Target, an XRE family transcriptional regulator from Enterobacterales: MLKSSEVKLAKIIADLAIFLEFTSEELLDPDAAVEAMEQVAAELQLLDDEERSNLANIFIDLSNEYEGDKSEYVRDLPESLGLI

Starting antibody Fv (heavy chain H: and light chain L:, each numbered sequentially): VH: EVQLVESGGGVVQPGRSLRLSCAASEFNIEFRATHWVRQAPGKGLEWVALIWPINGKKYYADSVKGRFTISRDNSKNTLYLQMNSLRAEDTAVYYCARPRGMLRPRRGGMYVWGQGTTVTVSS VL: EIVMTQSPAFMSATPGDKVNISCKASQDIDDVLNWYQQKPGEAAIFIIQEASKLRPGISPRFSGSGYGTDFTLTINNIESEDAAYYFCLQTDDYPLTFGGGTKVEIK

Predicted complex (target, then binder):
Amino acid sequence: MLKSSEVKLAKIIADLAIFLEFTSEELLDPDAAVEAMEQVAAELQLLDDEERSNLANIFIDLSNEYEGDKSEYVRDLPESLGLI
Amino acid sequence: EVQLVESGGGVVQPGRSLRLSCAASEFNIEFRATHWVRQAPGKGLEWVALIWPINGKKYYADSVKGRFTISRDNSKNTLYLQMNSLRAEDTAVYYCARPRGMLRPRRGGMYVWGQGTTVTVSS
Amino acid sequence: EIVMTQSPAFMSATPGDKVNISCKASQDIDDVLNWYQQKPGEAAIFIIQEASKLRPGISPRFSGSGYGTDFTLTINNIESEDAAYYFCLQTDDYPLTFGGGTKVEIK
Repeated sequence: MLKSSEVKLAKIIADLAIFLEFTSEELLDPDAAVEAMEQVAAELQLLDDEERSNLANIFIDLSNEYEGDKSEYVRDLPESLGLI
Repeated sequence: EVQLVESGGGVVQPGRSLRLSCAASEFNIEFRATHWVRQAPGKGLEWVALIWPINGKKYYADSVKGRFTISRDNSKNTLYLQMNSLRAEDTAVYYCARPRGMLRPRRGGMYVWGQGTTVTVSS
Repeated sequence: EIVMTQSPAFMSATPGDKVNISCKASQDIDDVLNWYQQKPGEAAIFIIQEASKLRPGISPRFSGSGYGTDFTLTINNIESEDAAYYFCLQTDDYPLTFGGGTKVEIK
């Protein structure tokens, strides 16, 4: 059973990740964006296997709330962040 | 500046092994998908292998599957290609390459390229 | 495996010409096609992303078009520094596959 707070926090992570990935290179250095995501990924690696699996499922479900390339990106976050 | 530098190429006999290295600078190789790509003399480019960021999931071209192993050593910030059971058709310049960004696995392309290291497999 | 058929294999152009290079995929790859420039003895340079998106720092004389299976790289007002080997790359599905390349010479 997924808690409402876990889903809300995952959505915040997804929305910030989308900002970092989809902001134009003229406005945001892609290497700086990756450095920010390195810290996110490192903290998420502290989760245990069950917690990582639960978060991965939340991202997959959340992907349906987005359109086009953003939906695809959120669906791929579990693999990109090393949750699965 | 962001750089990839390949090394470890040489002349070897068929059936032997060789390990290529790709030293990365100014970025953390753990958090970037990284590729090996090769170009045989007088031929086009051929994708060889990829290691995924963080979880290290690996993908290979059919022509090298079972013979080559991609890996990385995060403490040395270095990508490797272990090439076993080498054949004449493996003769090529080998490049390592990195996409733009971390997080759109099929859309990042190959943004940063090394200068290449030459592997020659002959009797 | 997705086969990328690139043509022509070779062309010669005069400064100021408009040049088109074709890349055709063996199956629908949407816009998941990239273009690269490689000069002799140098590493490849990423010039067009996702069929039509010009990479930062690349001359606006370069453009890309296409969707699905048929793609074109266009070089307007070609200059001598554009002499190079040009490749397409599909990244839609594994294994990743390149086109055979087009060698462009000037003069």

All structures and outcomes described here are computed predictions that have not been verified by measurement.

Variant 1 carries H:Pro99Asn in CDR-H3, where the proline has no stable contact with the target. Would this mutation likely compromise the binder's hold?

Prediction: Unlikely; the hold probably stays the same. Asparagine makes no lasting contact either, and a salt bridge from H:Lys57 to target Glu79 is lost at no evident cost. The starting design remains the template, the best design so far, on which the next variant is built.

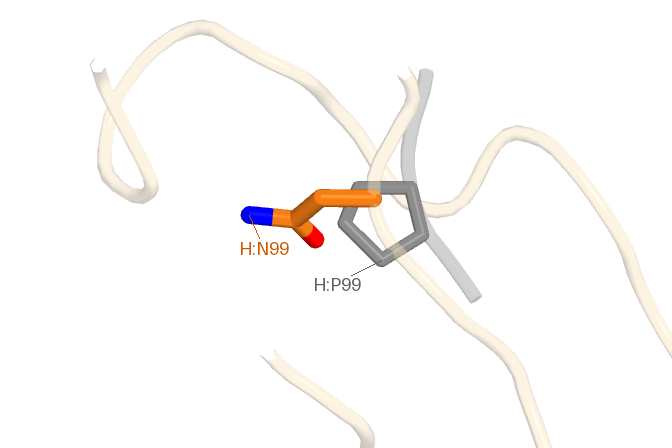
H:Pro99Asn is shown with the old side chain gray and the new one orange; target residues, blue in close-ups, are too distant to appear. In every panel, a dashed line is a polar contact in that particular model; a bond that most other predictions lack is treated as absent in the text.

Variant 2 combines H:Trp52Arg and H:Ile54Glu in CDR-H2 with H:Gly101Ile and H:Arg107Lys in CDR-H3. On the target, the tryptophan rests against Glu79, the isoleucine meets Gln45, Leu81 and Gly82, the glycine grazes Val34, and the arginine pairs with Asp69 and Glu72. Is this set likely to strengthen binding?

Prediction: No, it probably weakens it greatly. No reliable binding pose emerges. Glutamate may be unwelcome near this acidic surface, but no single mutation can be blamed. The template stays.

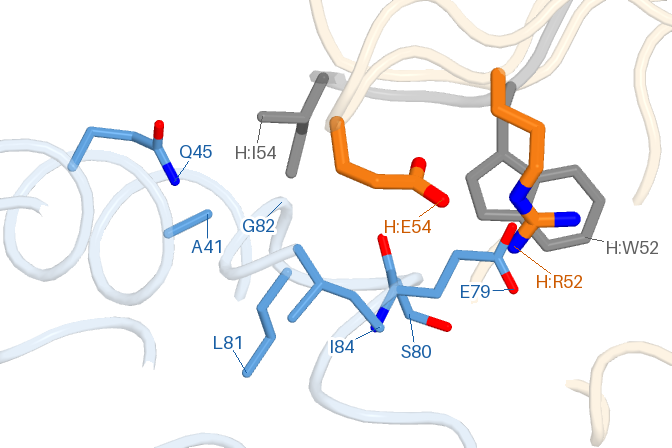
H:Ile54Glu and H:Trp52Arg are overlaid on the template's pose near target Gln45, Glu79 and Leu81.

Variant 3 makes H:Asn55Ser in CDR-H2, where asparagine hydrogen-bonds to the backbone of target Ile84. Would it tighten or loosen the grip?

Prediction: Neither, likely. Serine lies against target Gly82, and H:Ile54 gains contact with target Ala41, perhaps offsetting the lost bond. The mutation is not kept.

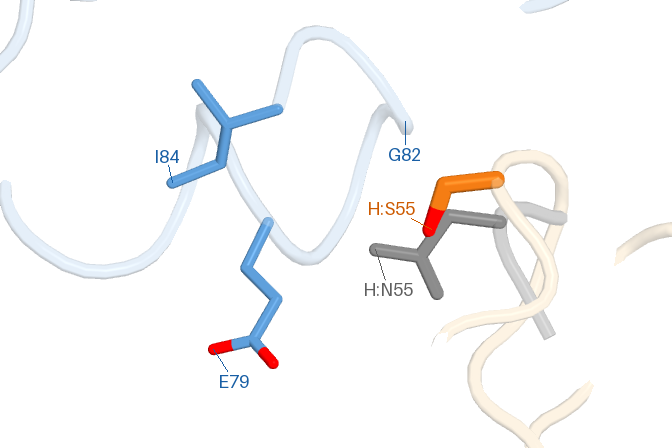
H:Asn55Ser appears with target Glu79, Gly82 and Ile84.

Variant 4 introduces H:Arg32Asp in CDR-H1. The arginine forms a salt bridge with target Asp31 and leans on Val34 in the same helix. Would this likely compromise the hold?

Prediction: Yes, likely compromising it. The pose becomes uncertain, plausibly because an attraction to Asp31 turns into repulsion. The template is unchanged.

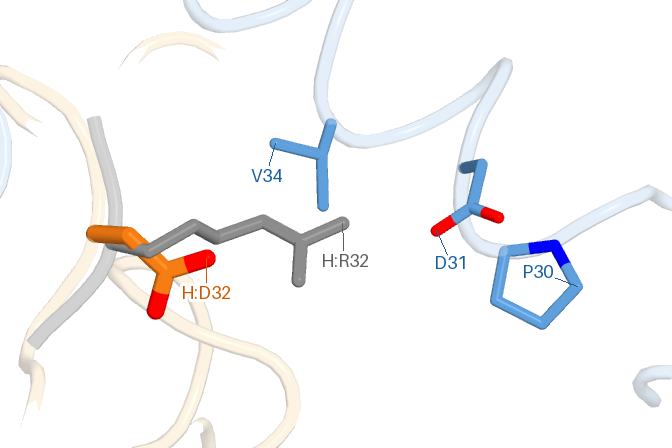
H:Arg32Asp appears with target Pro30, Asp31 and Val34.

Variant 5 places H:Leu103Gln in CDR-H3, where leucine touches target Met37. Is it likely to strengthen binding?

Prediction: No, probably neutral. Glutamine contacts target Glu21 and Tyr73, with a backbone hydrogen bond to Glu21. These gains may simply balance the lost hydrophobic contact, and the template stands.

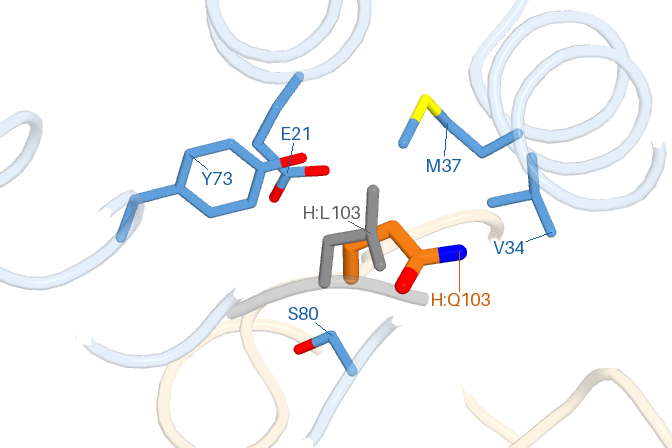
H:Leu103Gln is drawn with target Glu21, Met37 and Tyr73.

Variant 6 carries L:Arg55Asn in CDR-L2, where arginine forms a salt bridge with Glu25 in a target loop. Would it tighten or loosen the grip?

Prediction: Loosen it. The binder cannot be placed with confidence. A short, neutral amide cannot replace the ion pair, which suggests that this pair matters. The arginine stays.

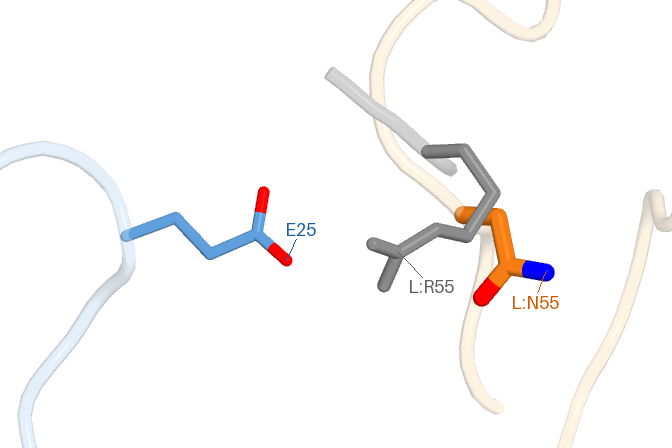
L:Arg55Asn is drawn with target Glu25.

Variant 7 joins H:Asn28Glu in CDR-H1 to H:Trp52Glu and H:Ile54Thr. The asparagine brushes target Glu38, while the other two residues cover target Gln45, Glu79, Leu81 and Gly82. Would these mutations likely compromise the hold?

Prediction: Yes, likely severely. No dependable pose is found. Adding acids beside target glutamates while removing hydrophobic bulk could explain this, though the effects cannot be separated. None is kept.

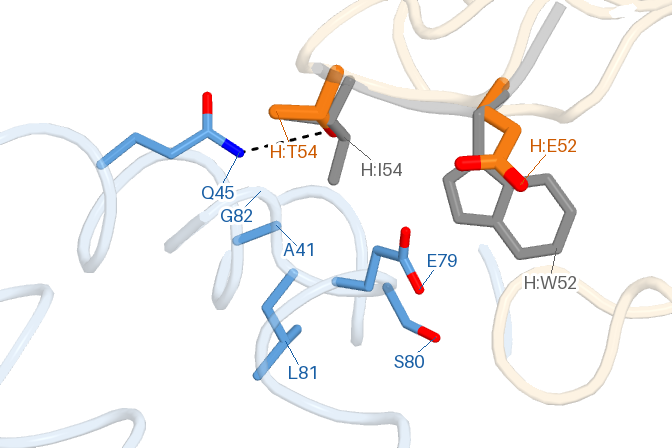
H:Ile54Thr and H:Trp52Glu appear with target Gln45, Glu79 and Leu81.

Variant 8 makes H:Arg32Lys, replacing the arginine that engages target Asp31 and Val34. Is it likely to strengthen binding?

Prediction: No, it probably weakens it. The pose is uncertain even though the charge is preserved. The site may need a flat group that can both hydrogen-bond and cover the valine. The template stays.

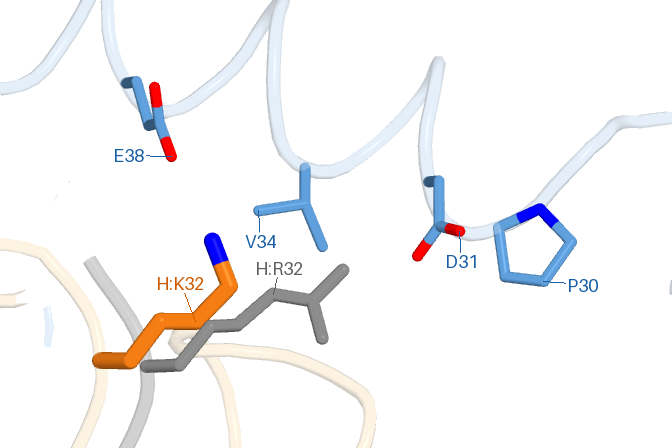
H:Arg32Lys appears with target Asp31, Val34 and Glu38.

Variant 9 carries H:Trp52Ile, exchanging the ring that rests against target Glu79. Would it tighten or loosen the grip?

Prediction: Loosen it. The complex has no well-defined arrangement. Isoleucine, shorter and wholly nonpolar, may have neither the reach nor the chemistry to engage Glu79. It is discarded.

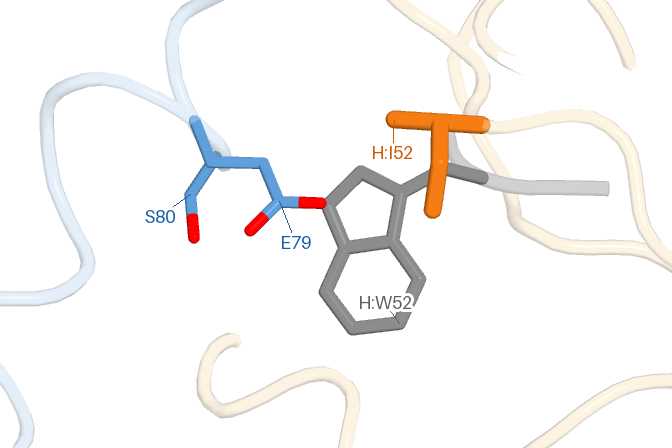
H:Trp52Ile is shown beside target Glu79 and Ser80.

Variant 10 combines H:Glu30Gln in CDR-H1 with H:Trp52Lys, H:Asn55Leu and H:Leu103Arg. The glutamate has no regular partner; the others contact target Glu79, Ile84 and Met37, respectively. Would this set likely compromise the hold?

Prediction: Unlikely; the hold probably stays the same. H:Lys52 forms a salt bridge with target Glu79 as H:Lys57 loses its own. H:Leu55 lies against target Gly82 and Ile84, and H:Arg103 only skims target Glu21. Gains and losses seem to cancel, and the template stands.

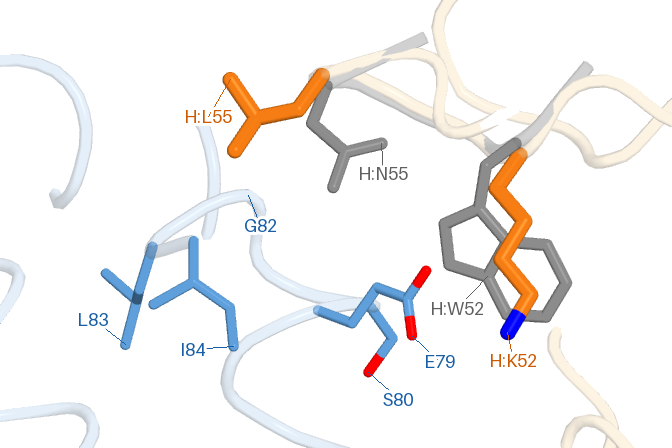
H:Asn55Leu and H:Trp52Lys appear with target Glu79, Gly82 and Ile84.

Variant 11 brings together H:Arg32Tyr, H:Trp52Lys, H:Asn55Ser and, in CDR-H3, H:Met102Gly. On the target, the arginine engages Asp31 and Val34, the tryptophan Glu79, the asparagine Ile84 and the methionine Val34. Is this combination likely to strengthen binding?

Prediction: Yes, likely, and it becomes the template. H:Tyr32 hydrogen-bonds to target Asp31 and still covers Val34. Target Glu79 receives a salt bridge from H:Lys52 and a hydrogen bond from H:Ser55. H:Gly102 makes only glancing contacts, and H:Ile54 loses its packing against target Gly82. Polar partners for Glu79 may help, but the credit belongs to the set.

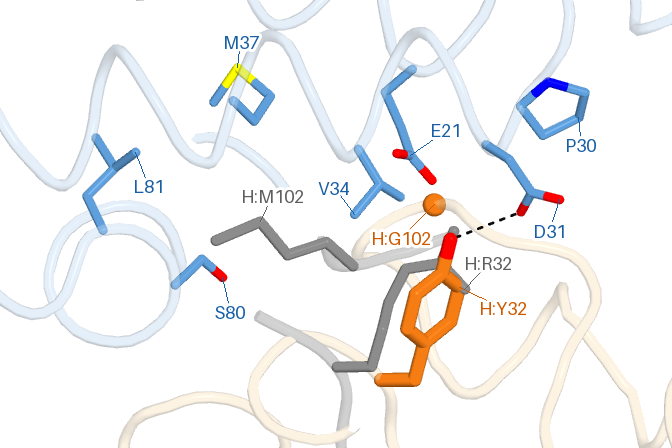
H:Met102Gly and H:Arg32Tyr appear with target Glu21, Pro30, Asp31 and Val34.

Variant 12 makes H:Ile54Val, where isoleucine now only grazes target Gln45, Ser80 and Gly82. Would it tighten or loosen the grip?

Prediction: Tighten it. Valine settles against target Ser80, while H:Asn28 and H:Phe31 gain packing against target Glu38 and Ala41, respectively. The smaller side chain may let the neighboring loop sit closer. This variant becomes the template.

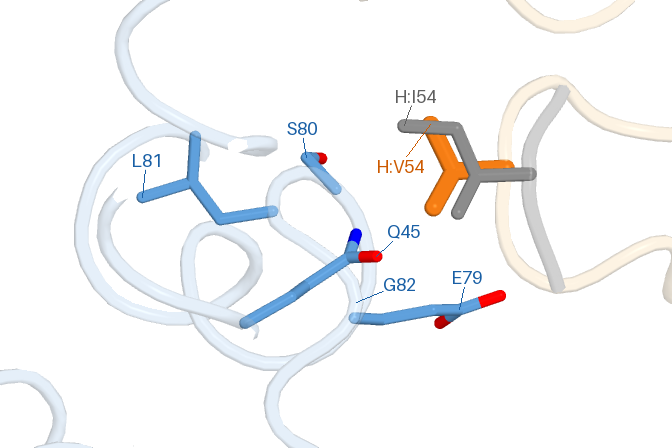
H:Ile54Val is drawn with target Gln45, Ser80 and Gly82.

Variant 13 introduces H:Leu103Phe. In this template, leucine touches target Met37 and has a backbone hydrogen bond to target Glu21. Would the mutation likely compromise the hold?

Prediction: Unlikely; the hold would probably tighten. Phenylalanine keeps both contacts and also reaches target Ser80, perhaps filling the space between helices more fully. H:Asn28 loses a hydrogen bond to target Glu38, and H:Arg104 its packing against target Tyr73. The mutation joins the template.

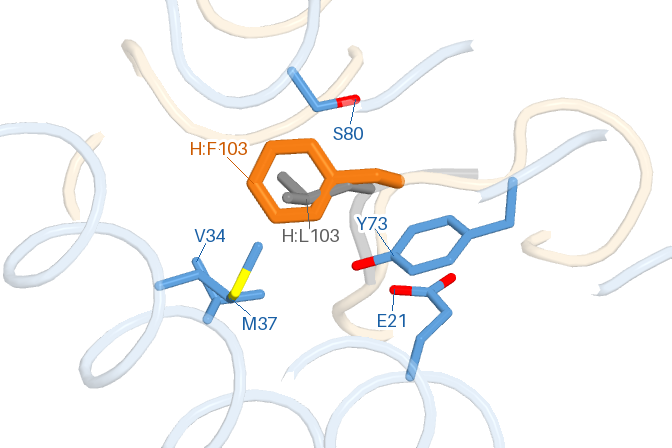
H:Leu103Phe is drawn with target Glu21, Met37 and Ser80.

Variant 14 combines H:Val54Glu, H:Ser55Asn and H:Gly101Trp. The valine rests on target Ser80, the serine hydrogen-bonds to target Glu79, and the glycine skims target Pro30, Asp31 and Val34. Is this set likely to strengthen binding?

Prediction: No, it probably weakens it greatly. No credible pose remains. As in variant 2, an acid at H:54 accompanies bulk at H:101, so repulsion, crowding or both may be responsible. The template stays.

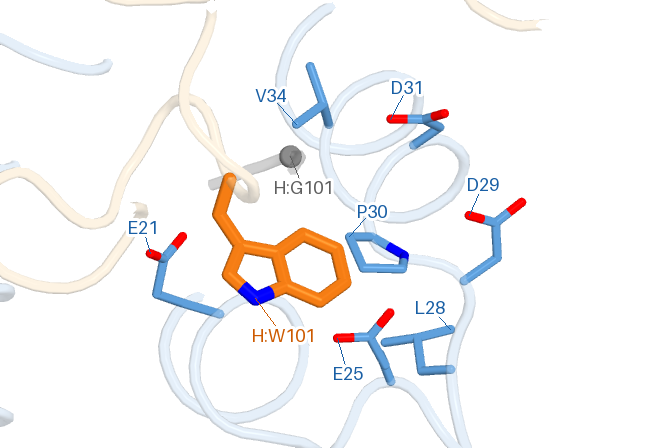
H:Gly101Trp is overlaid on the template's pose near target Pro30, Asp31 and Val34.

Variant 15 carries H:Val54Tyr, H:Ser55Ala and H:Gly102Ser. The valine and serine contact target Ser80 and Glu79, and the glycine lightly touches target Glu21 and Val34. Would these mutations tighten or loosen the grip?

Prediction: Loosen it. H:Tyr54 shifts to target Glu38, H:Ala55 has no lasting partner, and H:Ser102 hydrogen-bonds to target Glu21. H:Gly101 and H:Phe103 gain contacts, but H:Asn28 loses its packing, and H:Arg104 loses its backbone hydrogen bond to target Glu21 and its salt bridge to target Asp69. The losses may outweigh the gains, and the set is dropped.

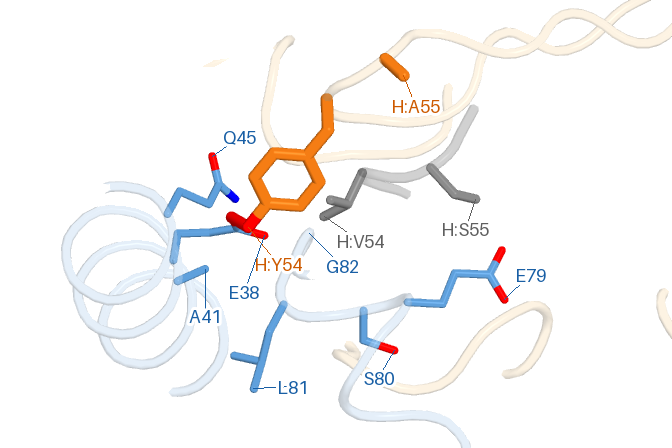
H:Val54Tyr and H:Ser55Ala appear with target Glu38, Glu79 and Ser80.

Variant 16 joins H:Pro99Asn to L:Val32Ile in CDR-L1 and L:Leu96Tyr in CDR-L3. None of the old residues consistently touches the target. Would this set likely compromise the hold?

Prediction: Unlikely; the hold would probably tighten. The new residues make no stable target contacts either. Elsewhere, H:Lys57 pairs with target Glu79 and H:Arg104 regains target Tyr73, while H:Asn28 leaves target Glu38. Any effect is presumably indirect, and the contacts do not show how it arises. All three mutations are kept.

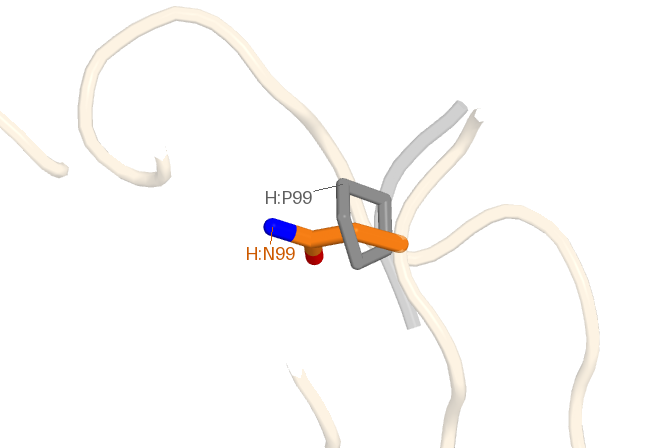
H:Pro99Asn is shown with no target residue near enough to draw.

Variant 16 is the best design overall, predicted to bind far better than the start: VH: EVQLVESGGGVVQPGRSLRLSCAASEFNIEFYATHWVRQAPGKGLEWVALIKPVSGKKYYADSVKGRFTISRDNSKNTLYLQMNSLRAEDTAVYYCARNRGGFRPRRGGMYVWGQGTTVTVSS VL: EIVMTQSPAFMSATPGDKVNISCKASQDIDDILNWYQQKPGEAAIFIIQEASKLRPGISPRFSGSGYGTDFTLTINNIESEDAAYYFCLQTDDYPYTFGGGTKVEIK

It carries H:Arg32Tyr, H:Trp52Lys, H:Ile54Val, H:Asn55Ser, H:Pro99Asn, H:Met102Gly, H:Leu103Phe, L:Val32Ile and L:Leu96Tyr.

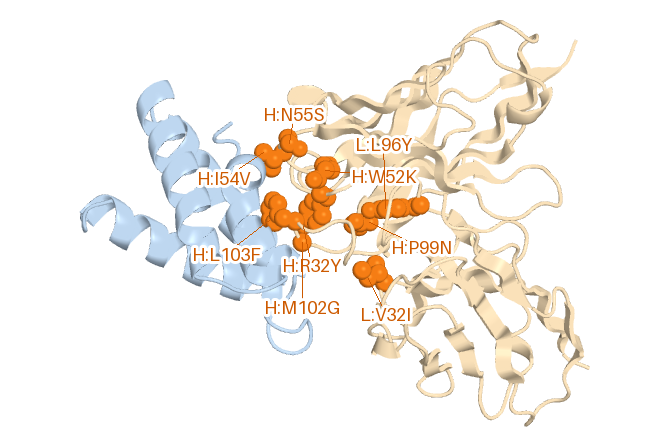
The final complex shows the target in pale blue, the binder in pale orange and the mutated side chains as orange spheres.

The predictions favor a binder that meets this target's acids with basic or hydrogen-bonding side chains. H:Arg104 pairs with target Glu21 and Asp69, H:Arg100 and L:Arg55 with Glu25, H:Arg98 with Asp31, and H:Lys57 with Glu79. H:Lys52 and H:Ser55 arrive in a favorable set, although their Glu79 contacts are not evident in the final model.

They also favor well-sized packing groups: H:Phe103 on target Met37 and Ser80, the compact H:Val54 on target Ser80, H:Phe31 on target Glu38 and Ala41, and a residue such as H:Tyr32 that bonds to target Asp31 while covering Val34. They disfavor aspartate or lysine at H:32, isoleucine at H:52 and asparagine at L:55. Acids at H:52 or H:54 and bulk at H:101 also look risky, though that evidence comes only from combined mutations.